The target was the putative phospholipid ABC transporter substrate binding periplasmic protein MlaB from Atlantibacter: MADNLTWLREDDRLILRGELDQETVGALWEKREAAMSEVSVIDLYAIDRVDTSGLAMLLHLVQIGRQGGKHVSLAGISDKLTTLAKLYNLPADLIPVATS

The starting design was a minibinder of 81 residues: MSAEEIIEKIKEVAKKFGKVDIFLIESSNYAIISAMVFTPKGPHWVAFFYYNGKLYINADYDKMSEEKKKLVKEYRKALGQ

The two are predicted to dock like this:
């Protein structure tokens, strides 16, 4: 199993790269508090794959940032991620979309 | 069914497999529950979306290990899915 998820910080952005799925979320989850410190945007433009575990991880990261006093948004949301949210009848407001 | 009941059933199932970490996001009209189960074969993350009285248990079948498939089947049985 390859480690196909990496991340880095640029200012207040957490930039994710690669695959965000059931096999890759564990590594980021282990470091979630440090990764989300002072983050206001999670950048998904470099994510190639996402599944429901990835969606859940993203929402929990948003909650972590909000508990730390930040308004966290998601940039670069894919059609796949939007489709997953609709499939499970999640309210549109649950996903905090960044306006570019 | 309530988020408390869902979490209790998740714990019942998960302890048959290993240690479980559960994370909850909850509001007046929805809950998102994530359960990470640690077994000797690795971690298994399963998401549970609860909205408007309906529960969705979710994992991508194409990438599931056989152990994770068993876990998901047990969750579905316990939660009436």
């Amino acid at each position: 199993m390859a480690d196909n998820l990496t991340w880095l910080r640029e200012d207040d952005r957490l930039i994710l790269r690669g695959e965000l799925d059931q096999e890759t979320v564990g590594a980021l989850w282990e470091k979630r508090e440090a990764a989300m410190s002072e983050v206001s945007v999670i950048d998904l433009y470099a994510i190639d794959r996402v599944d429901t575990s990835g969606l859940a991880m993203l929402l929990h990261l948003v909650q972590i940032g909000r508990q730390g006093g930040k308004h966290v948004s998601l940039a670069g949301i894919s059609d796949k991620l939007t489709t997953l949210a609709k499939l499970y009848n999640l309210p549109a407001d649950l996903i905090p979309v960044a306006t570019s | 069914m309530s988020a408390e009941e869902i979490i209790e059933k998740i714990k019942e199932v998960a302890k048959k497999f290993g240690k479980v970490d559960i994370f909850l996001i909850e509001s007046s009209n929805y809950a998102i529950i994530s359960a990470m189960v640690f077994t000797p074969k690795g971690p298994h993350w399963v998401a549970f979306f609860y909205y408007n009285g309906k529960l969705y248990i979710n994992a991508d079948y194409d990438k599931m290990s056989e152990e994770k498939k068993k876990l998901v089947k047990e969750y579905r049985k316990a939660l009436g899915q």

The site was largely helical. On the target, W29 and H60 lay among nonpolar residues such as V25, A56, M57 and L59, with charged E30 and R32 on one flank and the stretch from Y88 to L94 on another. The binder met this surface with its strands: F23 and W45 lay against target W29, S34 hydrogen-bonded to target H60, and I25, Y30, I32 and F49 covered target leucines. All structures and changes in binding described here were computed, and none was checked by experiment. Each variant was built on, and compared with, the best design up to that point, the current lead.

F23M+Y51F+A59Q was predicted to strengthen binding and became the current lead. On the first strand, M23 kept target W29 and exchanged R32 for H60 and I64. Binder F51 stayed against target N89 but left P91, while Q59, in a loop, only grazed the target. Elsewhere, binder D21 gained a hydrogen bond to target W29 and a salt bridge to R32. Flexible methionine may have fitted better than a rigid ring, but this variant alone could not apportion the credit.

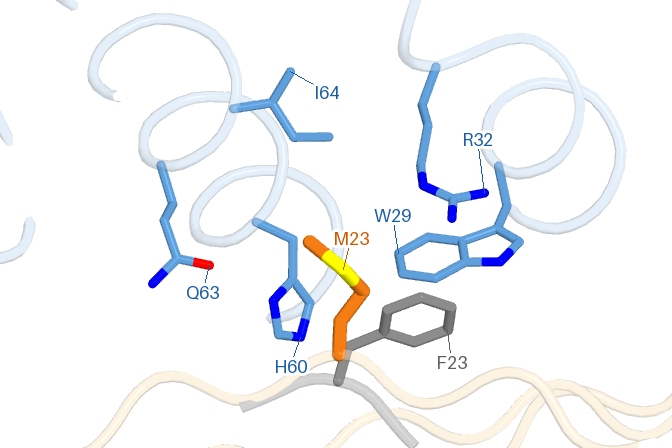
F23M beside target W29, R32, H60 and I64, with the old side chain gray, the new one orange and target residues blue. Only one of the repeated predictions is pictured each time, with dashes for its possible hydrogen bonds; only those that persist from model to model count as bonds in the text.

F38R, on the second strand, was predicted to be advantageous and was carried forward. The phenylalanine had rested against target E30, offering its carboxylate no complementary charge. Arginine formed a salt bridge there, which probably accounted for the gain.

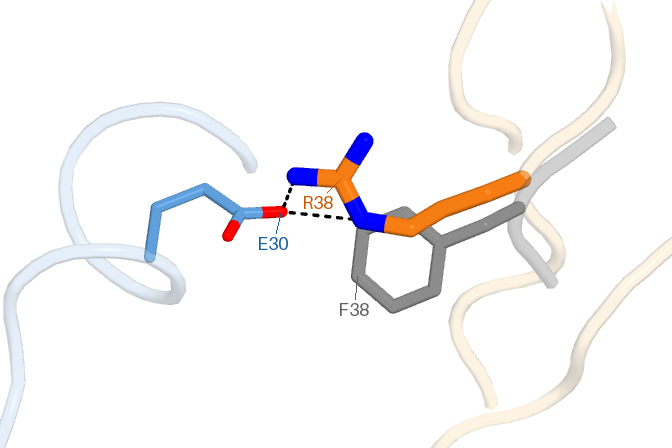
F38R beside target E30.

With W45L, the design was more likely to bind, by the model, and the mutation was kept. On the third strand, leucine retained target V25, W29 and S53, gave up M57 and H60, and added a backbone hydrogen bond to S53. Binder S34 now reached target W29, although binder F49 lost target L55 and A56. The bulky tryptophan may have crowded this part of the interface despite its wider reach.

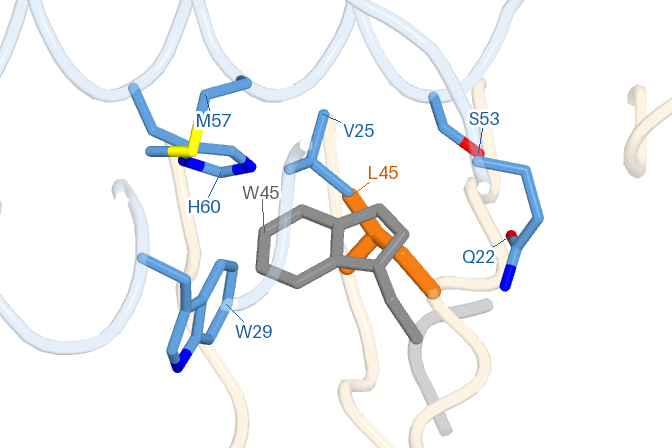
W45L among target V25, W29, S53, M57 and H60.

L45V was predicted to strengthen binding further, giving a new current lead. Valine still met target V25 and W29 but let go of S53, hydrogen bond included. Around it, contacts shifted: binder M23 reached target M57, binder I32 moved from target L59 and L94 to A56, and binder M36 reached target G26. The series from tryptophan through leucine to valine suggested that a smaller side chain here let its neighbours settle against the helices.

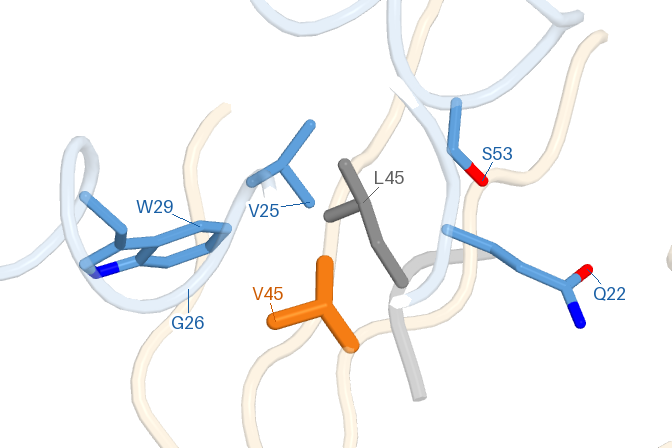
L45V near target V25, G26, W29 and S53.

Y30E was predicted to weaken binding greatly, so tyrosine stayed. From the second strand, its ring had covered target P91 and L94, whereas glutamate scarcely reached P91. Binder Y56 also lost target Y88. The likely cost was replacing a broad aromatic surface with a charge that this nonpolar patch could not satisfy.

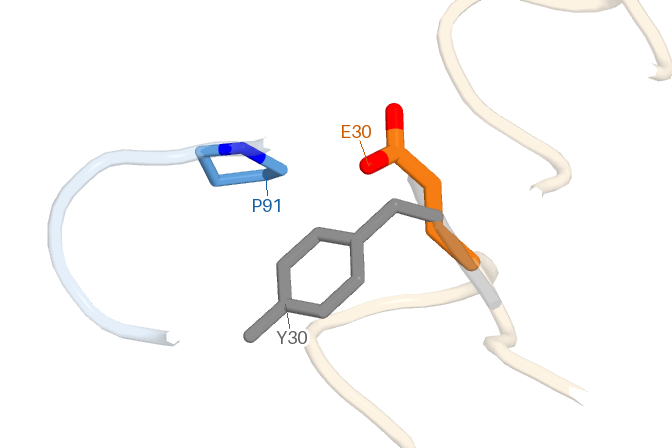
Y30E near target P91, with the old binder laid onto the new pose.

K68Y was predicted to be tolerated, with no clear gain, and was not adopted. In the binder's second helix, a salt bridge from lysine to target E23 gave way to contact between tyrosine and target Q22. Binder K63 gained a salt bridge to target E19, while binder M36 lost target G26 and E30. These exchanges may have roughly cancelled.

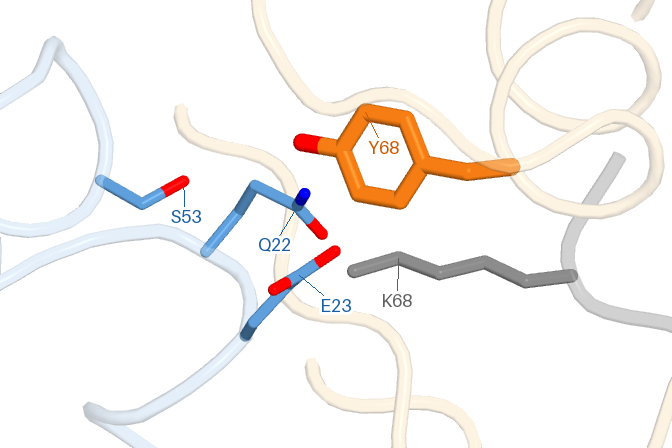
K68Y near target Q22, E23 and S53.

F51Y left predicted binding about the same, and the current lead kept phenylalanine. Either ring on the third strand lay against target N89, and the hydroxyl found no hydrogen-bonding partner on the target. Because this reversed one mutation of the first variant, it suggested that Y51F had contributed little there.

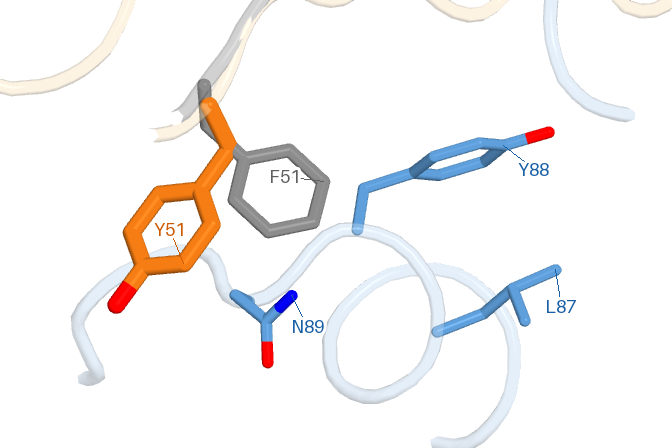
F51Y beside target L87, Y88 and N89.

With D21E, the design was about as likely to bind, by the model, and aspartate stayed. Both acids, on the first strand, touched and hydrogen-bonded to target W29 and formed a salt bridge with R32. The carboxylate apparently served equally well at either length.

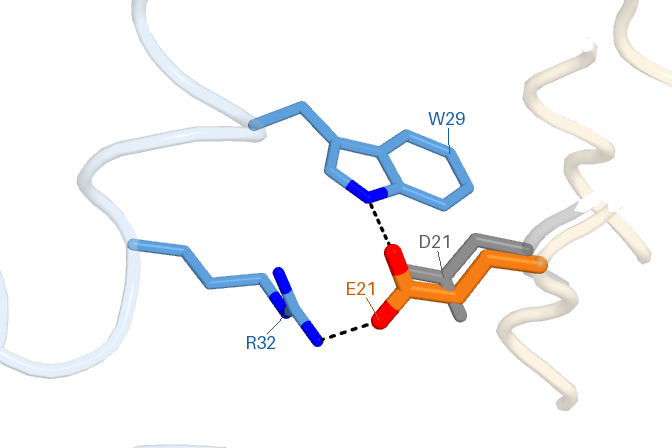
Binder D21E beside target W29 and R32.

K63S was predicted to be neutral and was not carried forward. The lysine, in a binder loop, had sat near the like charge of target R49. Serine removed that pairing and hydrogen-bonded to target Q22. Both changes looked favorable on paper, but water may have screened the repulsion and competed for the hydrogen bond.

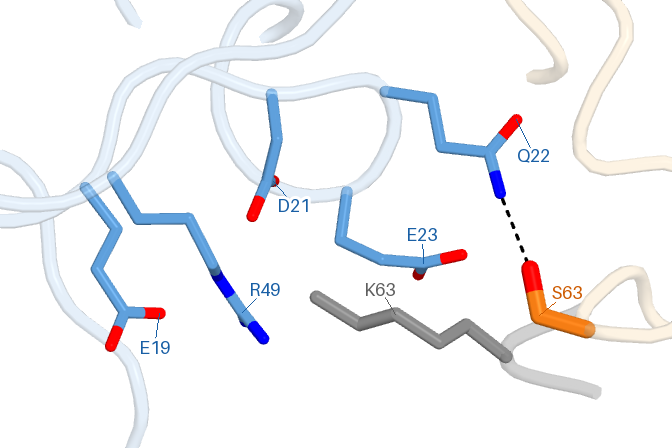
K63S near target E19, Q22, E23 and R49.

M36R was predicted to be damaging, and methionine was retained. On the second strand, it had spanned target G26, W29 and E30. Arginine kept W29 and made a salt bridge to E30, but lost G26 and brought its charge close to target R32. Binder D21 also lost its hold on target W29. A residue that had suited position 38 thus seemed to disturb more here than its salt bridge repaid.

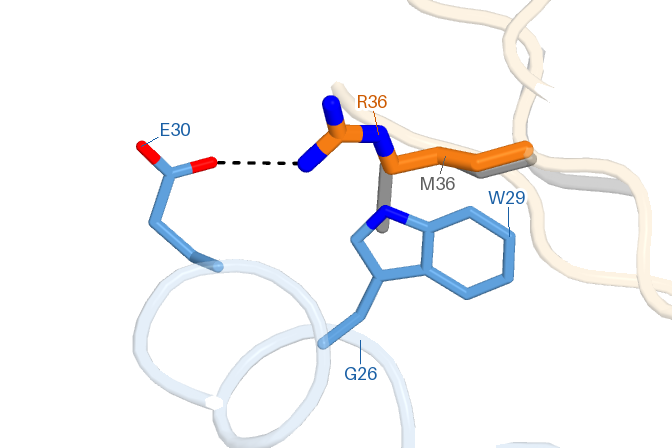
M36R beside target G26, W29 and E30.

M23F made the design far less likely to bind, by the model, and was rejected. Phenylalanine kept target W29 and H60 and reached I64, but lost R32 and M57, and binder I32 came away from target A56. Methionine probably bent into a space that a flat ring could not follow. This reversal supported a role for F23M in the first variant, although the surrounding residues had since changed.

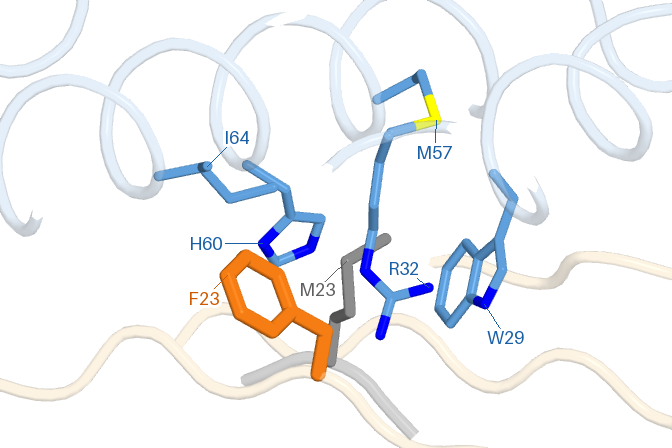
M23F among target W29, R32, M57, H60 and I64.

D21L+I25N+A47R was predicted to be severely damaging, and the current lead stood. Previously, binder D21 had bonded to target W29 and R32, binder I25 had covered target L59 and H60, and binder A47 had sat just within reach of target S53 and A56. The variant could not be placed reliably on the target, so its contacts were unknown. Removing a charge partner, making a nonpolar contact polar and inserting a long charged side chain were all plausible causes.

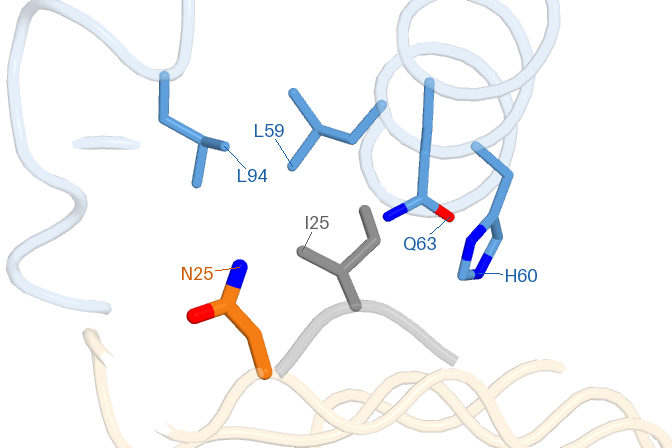
I25N near target L59, H60, Q63 and L94, with the variant laid onto the earlier design's pose.

F51Q was predicted to be tolerated but did not displace the current lead. Glutamine stayed against target N89 and added a hydrogen bond to its backbone. Position 51 evidently did not need a ring, though the new bond may only have repaid the cost of taking an amide out of water.

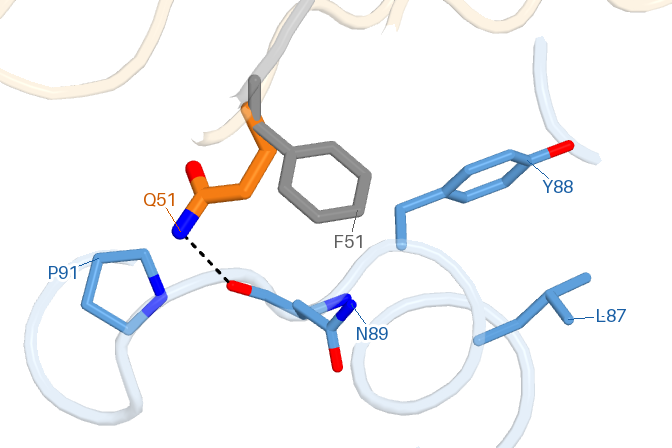
F51Q near target L87, Y88, N89 and P91.

F51I was predicted to strengthen binding, and this variant became the current lead. Isoleucine kept target N89 and also reached L90, which phenylalanine, tyrosine and glutamine had not done from this position. Its branched, nonpolar shape probably suited the leucine in that target loop.

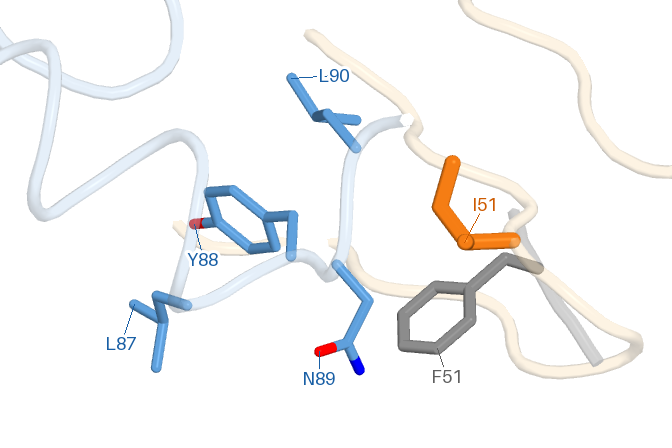
F51I beside target L87, Y88, N89 and L90.

With D21L+L24Q+A35W, the design was much less likely to bind, by the model, and none of the mutations was kept. Binder L21 touched target W29 and R32 but lacked the aspartate's hydrogen bond to W29. Binder position 24 went from marginal contact to no stable contact, and position 35 only brushed target W29 with either side chain. Meanwhile binder M23 lost target R32 and M57, and binder I25 lost target H60. The first strand seemed to have been unsettled, though no single mutation could be blamed.

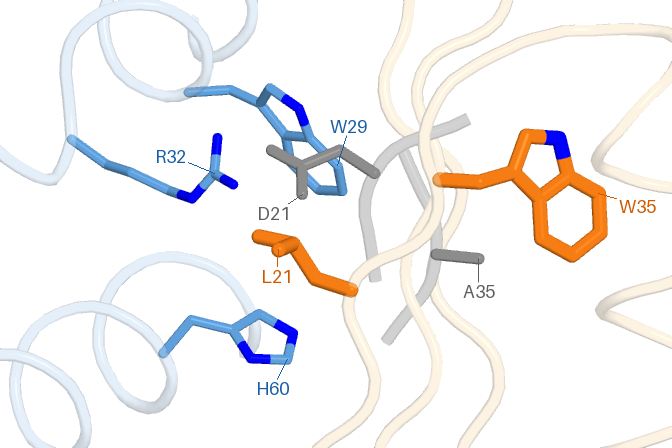
D21L+A35W near target W29, R32 and H60, with the old binder laid onto the new pose.

L24R had little effect on predicted binding, and leucine stayed. Either side chain on the first strand made only glancing contact with target H60 and Q63. Although it lay between the binder's interface residues M23 and I25, this position probably pointed away, as alternate residues of a strand do.

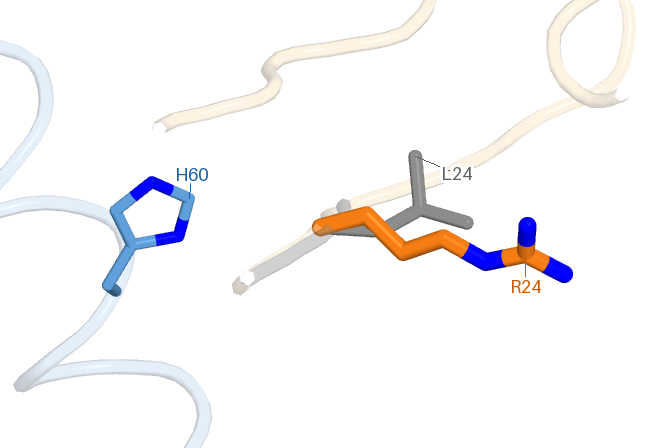
L24R near target H60.

I32N+M36L+K63W was predicted to weaken binding sharply and was set aside. Binder I32 had covered target A56 and L59, whereas asparagine only skimmed L59 and H60. Binder L36 kept target W29 but lost G26 and E30. In the binder loop, W63 left target R49 to lie against Q22, with a backbone hydrogen bond. Binder M23 and F49 also lost contacts. Losses along the strands probably outweighed gains in the loop, but the mutations were not tried separately.

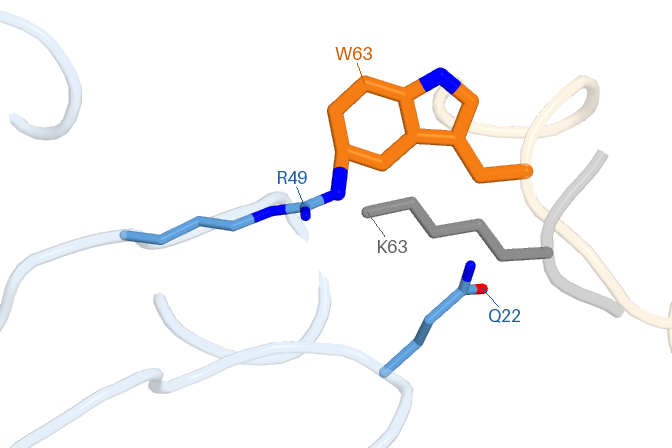
K63W beside target Q22 and R49.

M36F made the design less likely to bind, by the model, and was not kept. The ring met target G26, W29 and E30 just as methionine had, so its own contacts did not explain the result. Elsewhere, binder M23 shifted from target M57 to I64, and binder F49 lost target Y88, hinting that the extra bulk altered how the sheet sat.

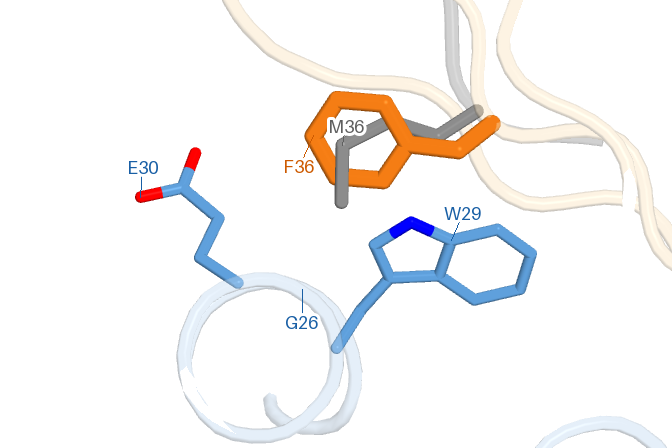
M36F beside target G26, W29 and E30.

M23R was predicted to be highly damaging, leaving the current lead unchanged. Arginine still touched target W29 and R32, but lost M57 and H60 and placed a positive charge beside that of R32. It is long and flexible like methionine, so flexibility alone appeared insufficient without a nonpolar tip.

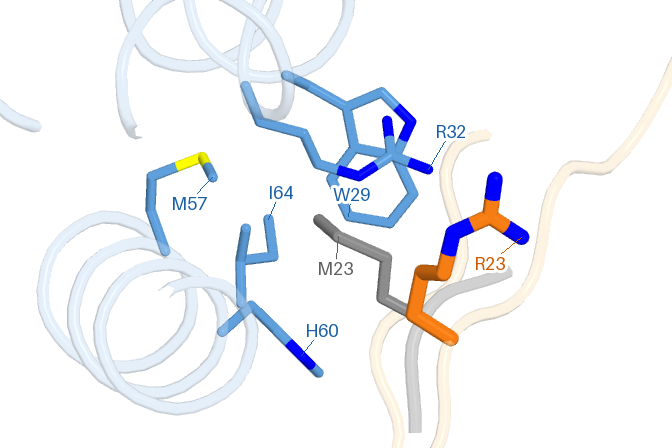
M23R among target W29, R32, M57, H60 and I64.

The best design overall carried F23M+F38R+W45V+Y51I+A59Q relative to the start and was far more likely to bind, by the model, with a confidently predicted interface. Its sequence was: MSAEEIIEKIKEVAKKFGKVDIMLIESSNYAIISAMVRTPKGPHVVAFFYINGKLYINQDYDKMSEEKKKLVKEYRKALGQ

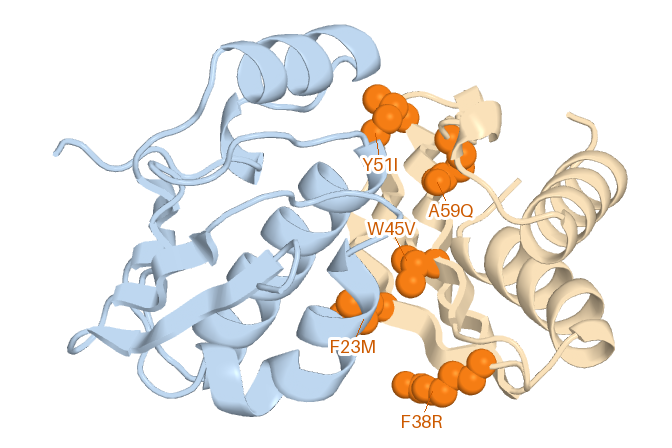
The whole final complex, with the target pale blue, the binder pale orange and the side chains that differ from the start as orange spheres.

For this target, the predictions favored a closely fitting, mostly nonpolar sheet with polar partners at its margins. Around target W29, they preferred flexible methionines at binder positions 23 and 36 and a small valine at 45. Toward target N89 to L94, they favored tyrosine at binder position 30 and isoleucine at 51. Between these patches, binder I25, I32 and F49 covered the helix bearing target A56 and L59, and binder S34 hydrogen-bonded to target H60, although none of these was mutated alone. At the charged flank, the favored arrangement was arginine at binder position 38, facing target E30, and either acid at 21, facing target W29 and R32.

The predictions argued against phenylalanine or arginine at binder positions 23 and 36, bulk at 45, and an acid at 30. Binder positions 24, 63 and 68 accepted the single mutations tried without benefit. An added salt bridge or hydrogen bond was no guarantee of stronger predicted binding, particularly when it came at the expense of the nonpolar fit around target W29.